The target is the DUF2508 domain-containing protein from Paenibacillus.

Target sequence: MKLWKWEIGSKKERLQREAVEQDRLLLVEEIRKAHMEWEVAQRRFDYVVEKEQIDYAIFALEAAEKRFEMLLKQAKNLNISAKEVCAARSMEVSS

Starting nanobody, numbered sequentially: QVQLVESGGGLVQAGGSLRLSCAASRRTLRRHNMAWFRQAPGKEREFVAKIGYLLGDITYGDSVKGRFTISRDNAEYLVYLQMDSLKPEDTAVYYCAAGSKYWGLENPEDWKYWGQGTQVTVSS

The two are predicted to dock like this:
């Protein structure tokens, strides 16, 4: 990142916006990971038939659901829309 | 194999109401996001409504907002579509769908499991 000379107030406002945007992008990436892990746990649960494996699969699925649910609630609290999570284009503008 | 079964379709006068039901036959489908789509003759499948599994979040298509209500019965694992103030333009085959995606959900390609559909006909 190249540093440019700016007025102090304008520079502070720009840096603050960039930090907020980076926090949103990090949360979106965590949501995508949690979503994938939840889908994997669902598929694993579909295929298990042995009792001990069923118990493990249920706990793993419930853990993945709780993590994903928690991250979705964080996204709502930050007013991150479903379109922002889906639209990688709106999150790419930082280049 | 049929894993989702719709019911409640039929013939109704304009201005009337119907309630559609969708039952999931497999245990894991009961832990999925659920949606209703519809398809009129000669048209593409159109998004009607969605209800999320984890948060219970609801989205409606623009053409049905304020007239249709989606709901879920957790005890019986049923999803309903209450359709009020029906218009001839609502005439279509209505499909129940299930999936695990949380984004881009107005496209039929985002949904993995489908029912066979139930006919709704609204006469003038």
């Amino acid at each position: 990142m190249k540093l440019w000379k700016w007025e102090i107030g304008s520079k502070k406002e720009r840096l603050q916006r960039e930090a907020v945007e980076q926090d949103r992008l990090l949360l979106v990436e965590e949501i995508r990971k949690a979503h994938m892990e939840w889908e994997v746990a669902q598929r694993r649960f579909d295929y298990v038939v042995e009792k001990e494996q069923i118990d493990y699969a249920i706990f793993a699925l419930e853990a993945a659901e709780k993590r994903f649910e928690m991250l979705l609630k964080q996204a709502k609290n930050l007013n991150i829309s479903a379109k922002e999570v889906c639209a990688a284009r709106s999150m790419e503008v930082s280049s | 194999q049929v894993q989702l079964v719709e019911s409640g379709g039929g013939l109704v006068q304009a201005g009337g109401s119907l309630r559609l039901s969708c039952a999931a036959s497999r245990r894991t489908l009961r832990r999925h996001n659920m949606a209703w789509f519809r398809q009129a003759p000669g048209k593409e499948r159109e998004f009607v409504a969605k209800i999320g599994y984890l948060l219970g979040d609801i989205t409606y298509g623009d053409s049905v907002k304020g007239r249709f209500t989606i709901s879920r019965d957790n005890a019986e694992y049923l999803v309903y579509l209450q359709m009020d103030s029906l218009k001839p333009e609502d005439t279509a085959v209505y499909y129940c769908a299930a999936g695990s995606k949380y984004w881009g959900l107005e496209n039929p390609e985002d949904w993995k499991y489908w029912g066979q559909g139930t006919q709704v006909t609204v006469s003038s």

Every structure and binding effect here is a computer prediction, not a measurement.

Round 1: What happens with R to I at position 27 and L to Q at position 55 of the nanobody? R27 lies against target F45 and hydrogen-bonds to its backbone, while L55 rests on target L72 and K73.

Prediction: Computed binding goes down. The variant has no reliable placement, so contacts cannot show which replacement is responsible.

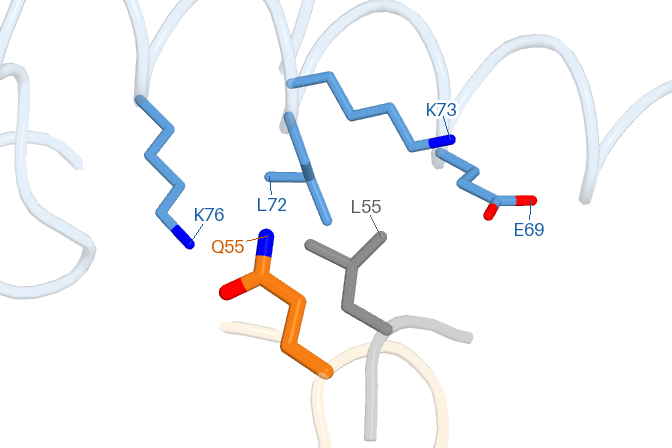
L to Q at position 55 near target E69, L72, K73 and K76, with the old side chain gray, the new one orange and target residues blue. These views use one predicted model apiece and draw its polar contacts as dashes; the text goes by what most predictions agree on, which may be fewer bonds.

Round 2: How about R to Y at position 27, T to E at 28, R to H at 31 and S to Y at 100? On the target, R27 touches F45, T28 touches F45 and D46, R31 salt-bridges E65, and S100 hydrogen-bonds to H35 and E39.

Prediction: Affinity is predicted to be lower, and the binding geometry is uncertain. Losing a salt bridge and putting an acid beside target D46 could both contribute.

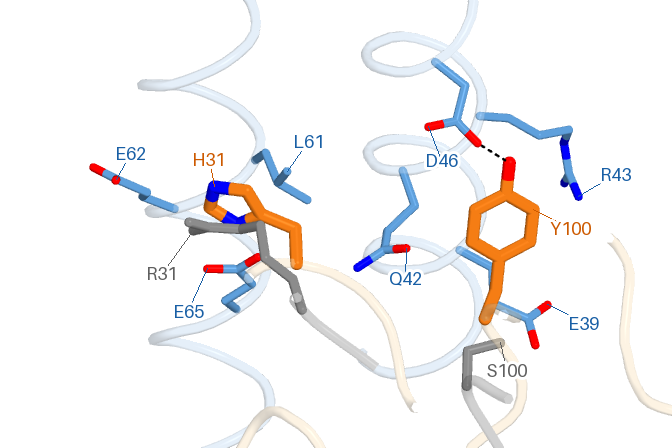
S to Y at position 100 and R to H at 31, with target E39, Q42, R43, D46, L61, E62 and E65.

Round 3: What follows from T to S at position 28 and H to Q at 32? T28 contacts target F45 and D46, while H32 only grazes target Q42.

Prediction: The pair is predicted to improve binding and becomes the incumbent, the best design so far. S28 keeps a hydrogen bond to target D46, Q32 gains one to target Q42, and W103 reaches target L72. The paired glutamine amides may explain the gain, though neither replacement is tested alone.

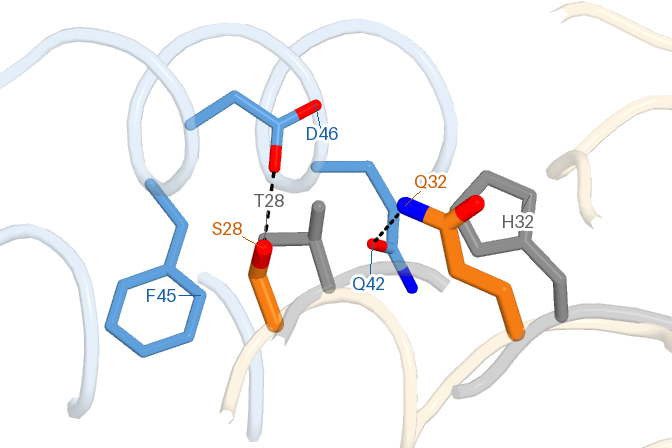
T to S at position 28 and H to Q at 32, with target Q42, F45 and D46.

Round 4: What about S to E at position 28 and W to R at 103? S28 hydrogen-bonds to target D46, and W103 nestles among target I31, H35, F68, L72, A82, V85 and C86.

Prediction: Computed binding goes down sharply, with no dependable complex. Arginine probably suits that oily patch poorly, and glutamate may repel target D46.

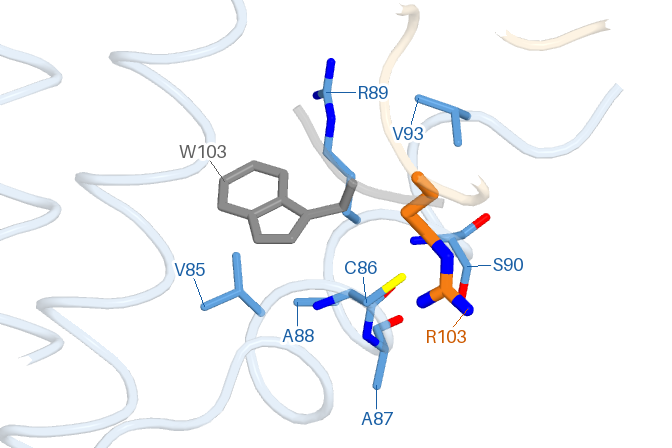
W to R at position 103, overlaid on the incumbent's pose, near target V85, C86 and R89.

Round 5: How do G to T at position 52 and W to F at 103 fare? G52 has no lasting target contact, while W103 occupies the hydrophobic patch.

Prediction: Predicted affinity increases, and both replacements are kept. F103 touches target L72, A82, V85 and C86, suggesting a smaller aromatic ring is enough. T52 stays off the target, but binder D57 gains a salt bridge to target K76, perhaps through a shift in their shared loop.

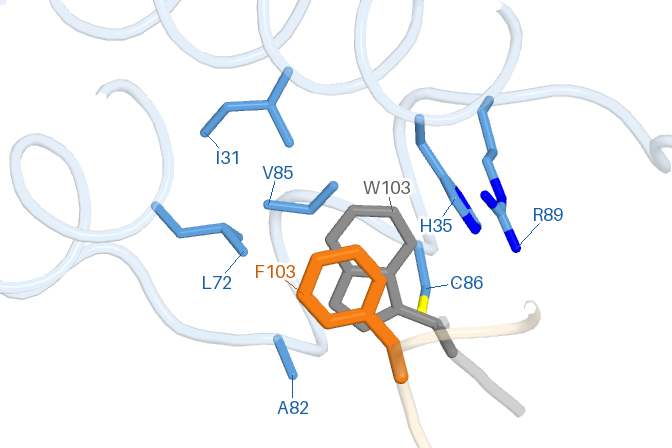
W to F at position 103, with target I31, H35, L72, A82, V85, C86 and R89.

Round 6: What comes of Q to F at position 32, I to T at 58, N to S at 107 and K to E at 112? Only Q32 steadily contacts the target, at Q42.

Prediction: The set is predicted to impair binding. E112 gains a salt bridge to target R43, but F32 loses target Q42, and binder R26 and S28 lose their bonds to target D46. Those polar losses probably outweigh the gains.

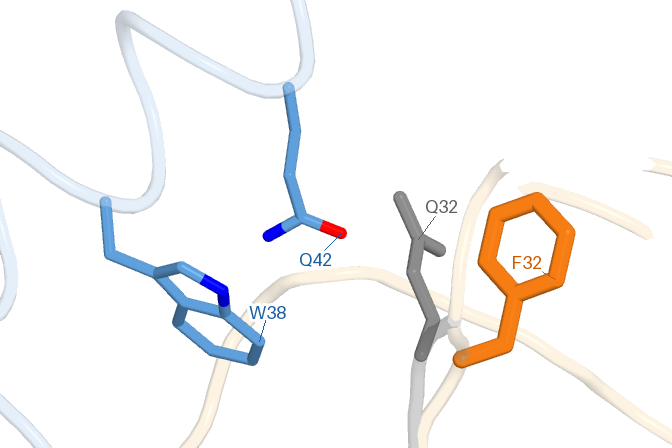
Q to F at position 32, with target W38 and Q42.

Round 7: What about Q to I at position 32, L to W at 55, S to V at 100 and Y to L at 113? On the target, Q32 bonds to Q42, L55 touches L72, K73 and K76, and S100 bonds to H35 and E39. Y113 has no steady partner.

Prediction: Predicted affinity is far lower, with no trustworthy arrangement. One possible cause is that isoleucine and valine cannot form side-chain hydrogen bonds.

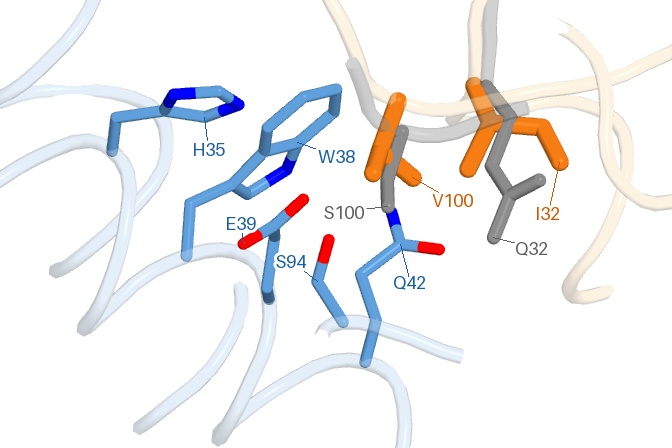
S to V at position 100 and Q to I at 32, overlaid on the incumbent's pose, near target H35, W38, E39 and Q42.

Round 8: What happens with R to Y at position 26, Q to K at 32, S to R at 100 and Y to A at 102? The first three bond to target D46, Q42 and E39 respectively, while Y102 leans on target F68 and L72.

Prediction: Computed binding goes down steeply. The placement is unresolved, but losing both R26's salt bridge and Y102's ring is plausibly costly.

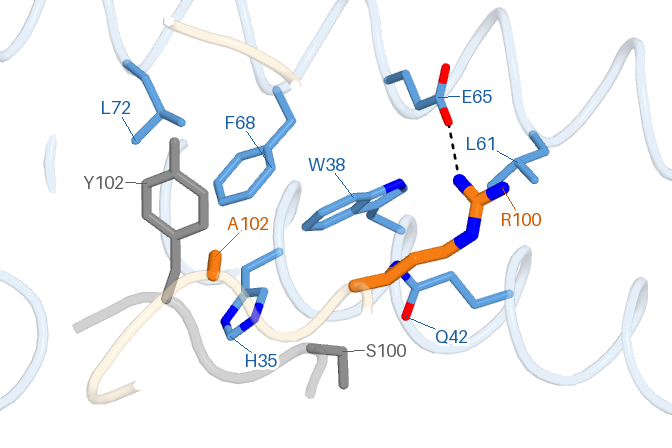
S to R at position 100 and Y to A at 102, near target H35, W38, Q42, F68 and L72.

Round 9: How do K to N at position 101 and L to E at 105 fare? K101 brushes target H35 and E39, and L105 has no stable contact.

Prediction: These replacements are predicted to diminish binding. N101 meets target H35 and E105 meets target A82, but binder S100 loses its hydrogen bonds to target H35 and E39, probably a poor trade.

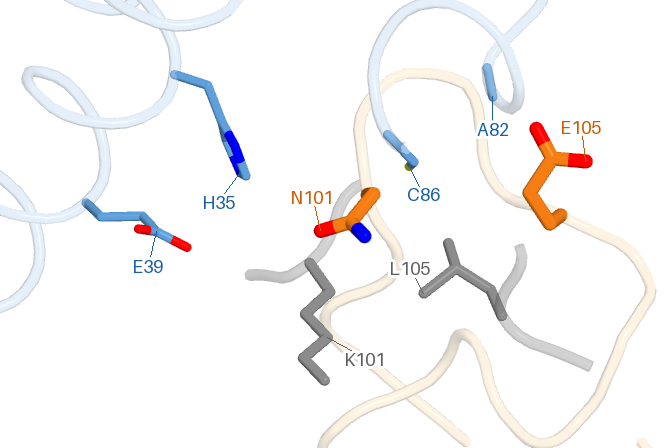
K to N at position 101 and L to E at 105, with target H35, E39, A82 and C86.

Round 10: What follows from R to Q at position 31 and K to H at 112? R31 lies along target L61, salt-bridges target E65 and bonds through its backbone to target Q42. K112 has no steady partner.

Prediction: Predicted affinity decreases greatly. Q31 keeps only the backbone bond, and H112 stays unengaged. The likely cause is that glutamine lacks arginine's reach and charge.

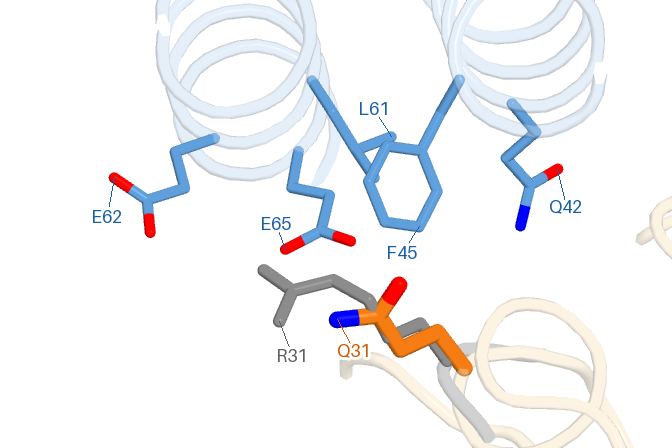
R to Q at position 31, with target Q42, F45, L61, E62 and E65.

Round 11: What about Y to K at position 53 and Y to H at 102? Y53 skims target E65, while Y102 rests against target F68 and L72.

Prediction: The pair is predicted to impair binding severely, and no clear binding mode emerges. Histidine, smaller and more polar, may cover those hydrophobic residues poorly, though K53 could share the blame.

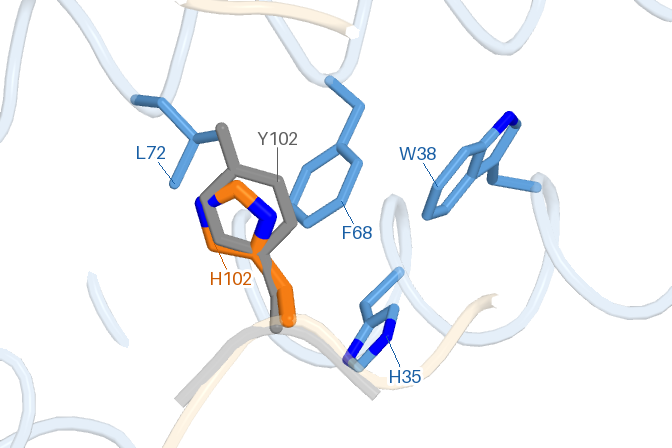
Y to H at position 102, with target H35, W38, F68 and L72.

Round 12: What comes of G to A at position 104 and K to D at 112? Neither old residue consistently touches the target.

Prediction: Computed binding is about the same, so the incumbent stays. A104 just grazes target C86 and D112 finds no steady partner, which may be why reversing its charge is tolerated.

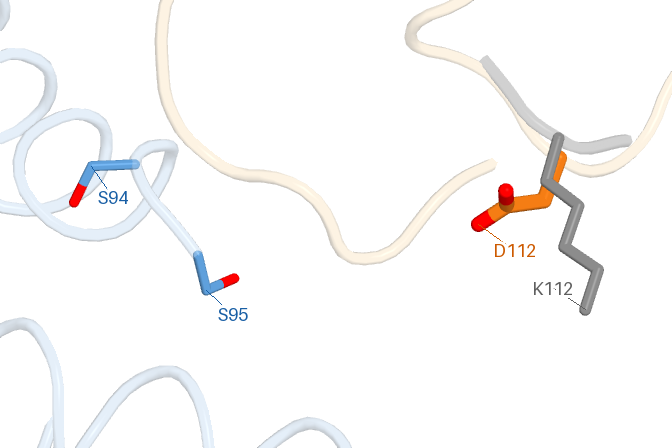
K to D at position 112, with target S94 and S95.

Round 13: How about M to K at position 34, K to N at 101, G to A at 104 and L to E at 105? K101 lightly touches target H35 and E39, and the others lack steady contacts.

Prediction: Computed binding goes up, and all four join the incumbent. The new residues hardly touch the target, but binder Y102 gains a backbone hydrogen bond to target H35, and F103 settles against target H35 and F68. Since N101 and E105 together lose in round 9, K34, A104 or both may change how this loop sits.

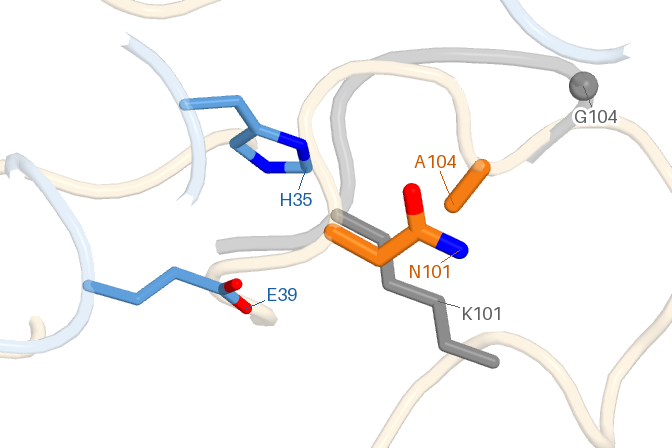
K to N at position 101 and G to A at 104, with target H35 and E39.

Round 14: What happens with R to I at position 27 and R to T at 31? R27 bonds to the backbone of target F45 and V48, while R31 engages target Q42, L61 and E65.

Prediction: Predicted affinity is much lower. I27 still touches target F45 and T31 bonds to target Q42, but R27's hydrogen bonds and R31's salt bridge vanish. Binder Q32 and S100 also lose hydrogen bonds, suggesting the disturbance spreads.

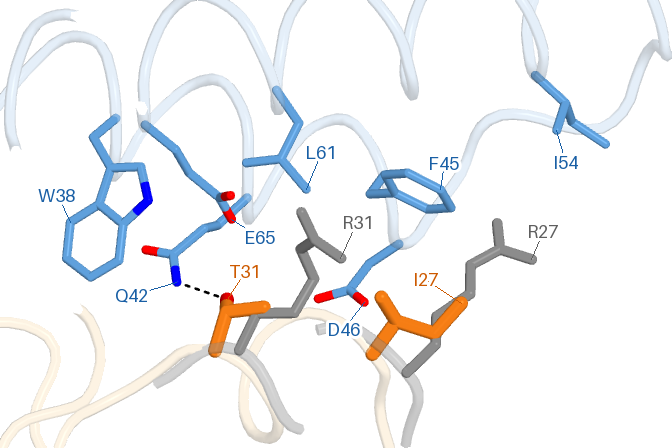
R to T at position 31 and R to I at 27, near target Q42, F45, D46, L61 and E65.

Round 15: What about R to L at position 31, Y to H at 53, L to P at 55 and E to D at 105? On the target, R31 pairs with E65 and L55 touches L72, K73 and K76, while Y53 and E105 brush E65 and A82 respectively.

Prediction: The set is predicted to diminish binding greatly, leaving no credible placement. Leucine cannot form a salt bridge, and proline may distort its loop.

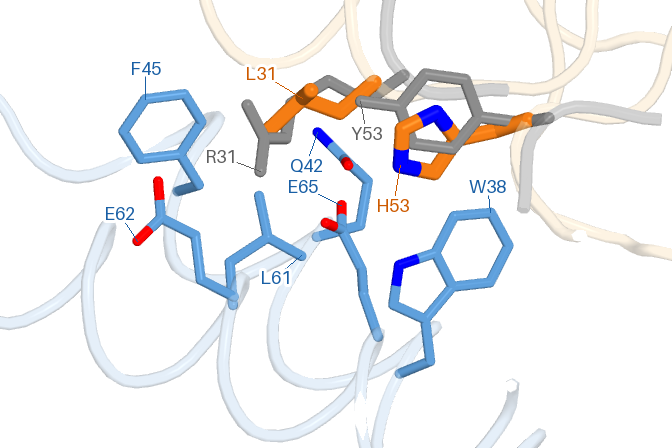
R to L at position 31 and Y to H at 53, near target W38, Q42, L61 and E65.

Round 16: How do I to T at position 58, G to T at 99, E to G at 106 and D to E at 110 fare? None of the old residues holds a target contact.

Prediction: Predicted affinity is essentially unchanged, and the incumbent remains. The new residues also stay off the target, which likely explains it.

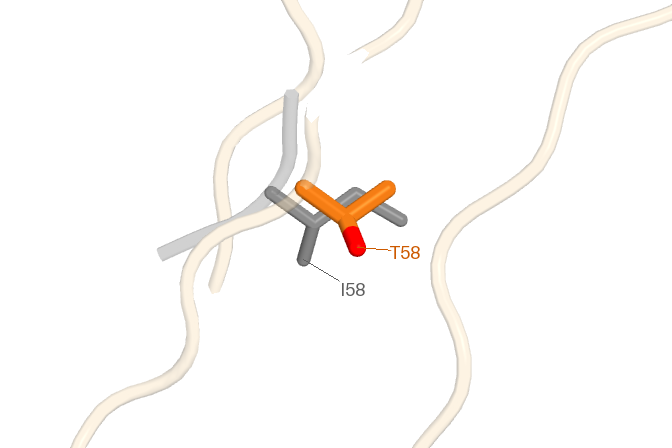
I to T at position 58, with no target residue close enough to draw.

Round 17: What follows from Q to L at position 32, E to G at 106, P to V at 108 and K to Q at 112? Only Q32 has a steady partner, target Q42.

Prediction: Computed binding goes down. L32 lies against target W38 and Q42 without the hydrogen bond. As in round 6, the amide seems to matter, though losing the proline could contribute.

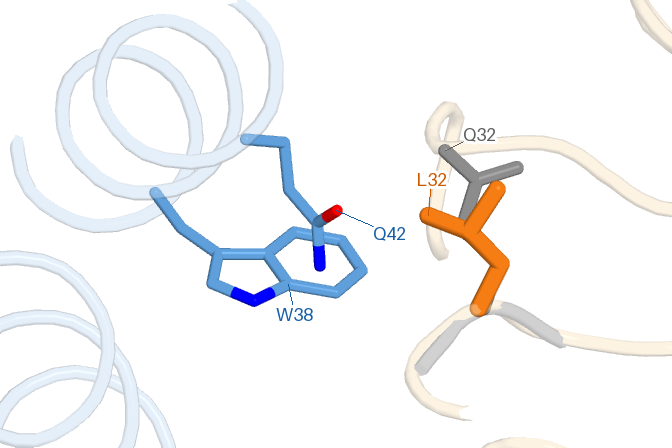
Q to L at position 32, with target W38 and Q42.

Round 18: What comes of L to A at position 54 and S to Y at 100? L54 sits against target E65, F68, E69 and L72, and S100 bonds to target H35 and E39.

Prediction: Predicted affinity decreases sharply. A54 touches only target W38 and F68. Y100 spreads over target E39, Q42 and R43 and bonds to D46, but serine's hydrogen bonds are gone, as is binder Q32's. Tyrosine may crowd one site while alanine underfills the other.

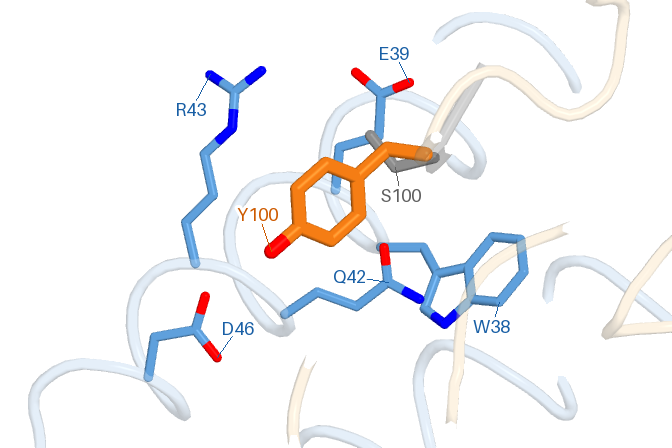
S to Y at position 100, with target W38, E39, Q42, R43 and D46.

Round 19: What happens with R to K at position 26, D to W at 57, S to Y at 100 and Y to H at 102? R26 and D57 salt-bridge target D46 and K76 respectively. S100 bonds to target H35 and E39, and Y102 contacts target H35, W38, F68 and L72.

Prediction: Computed binding goes down a long way, and the geometry is too uncertain to read. Tryptophan cannot replace D57's charge, and Y100 and H102 each appear in earlier losses, so several causes are plausible.

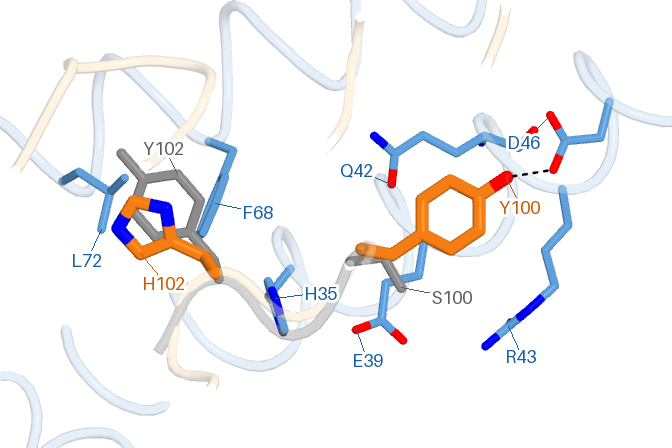
S to Y at position 100 and Y to H at 102, near target H35, E39, Q42, F68 and L72.

The best design is the round 13 incumbent, carrying the replacements from rounds 3, 5 and 13. Its predicted affinity is far higher than the starting nanobody's, and its interface is modelled with moderate confidence.

Final sequence: QVQLVESGGGLVQAGGSLRLSCAASRRSLRRQNKAWFRQAPGKEREFVAKITYLLGDITYGDSVKGRFTISRDNAEYLVYLQMDSLKPEDTAVYYCAAGSNYFAEENPEDWKYWGQGTQVTVSS

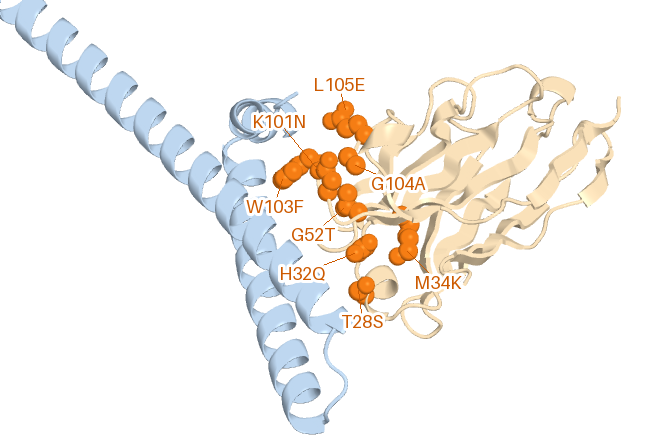
The final complex, with the target pale blue, the binder pale orange and side chains that differ from the start as orange spheres.

So what does this target want? Replacements always come in groups here, so individual preferences are inferences. In the binder's CDR1 loop, the predictions favor polar partners: arginines at 26 and 31 for target D46 and E65, arginine at 27 for the target backbone at F45 and V48, a small hydroxyl at 28 for target D46, and glutamine at 32 for target Q42.

In CDR2, they favor leucines at 54 and 55 along the target helix around L72, and aspartate at 57 opposite target K76. In CDR3, they favor serine at 100 beside target E39, tyrosine at 102 against target W38 and F68, and an aromatic ring such as phenylalanine at 103 in the patch around target V85.

The predictions argue against removing the charge at 31, placing hydrophobic residues at 32, enlarging 100, shrinking 102, or putting an acid at 28 or a charge at 103.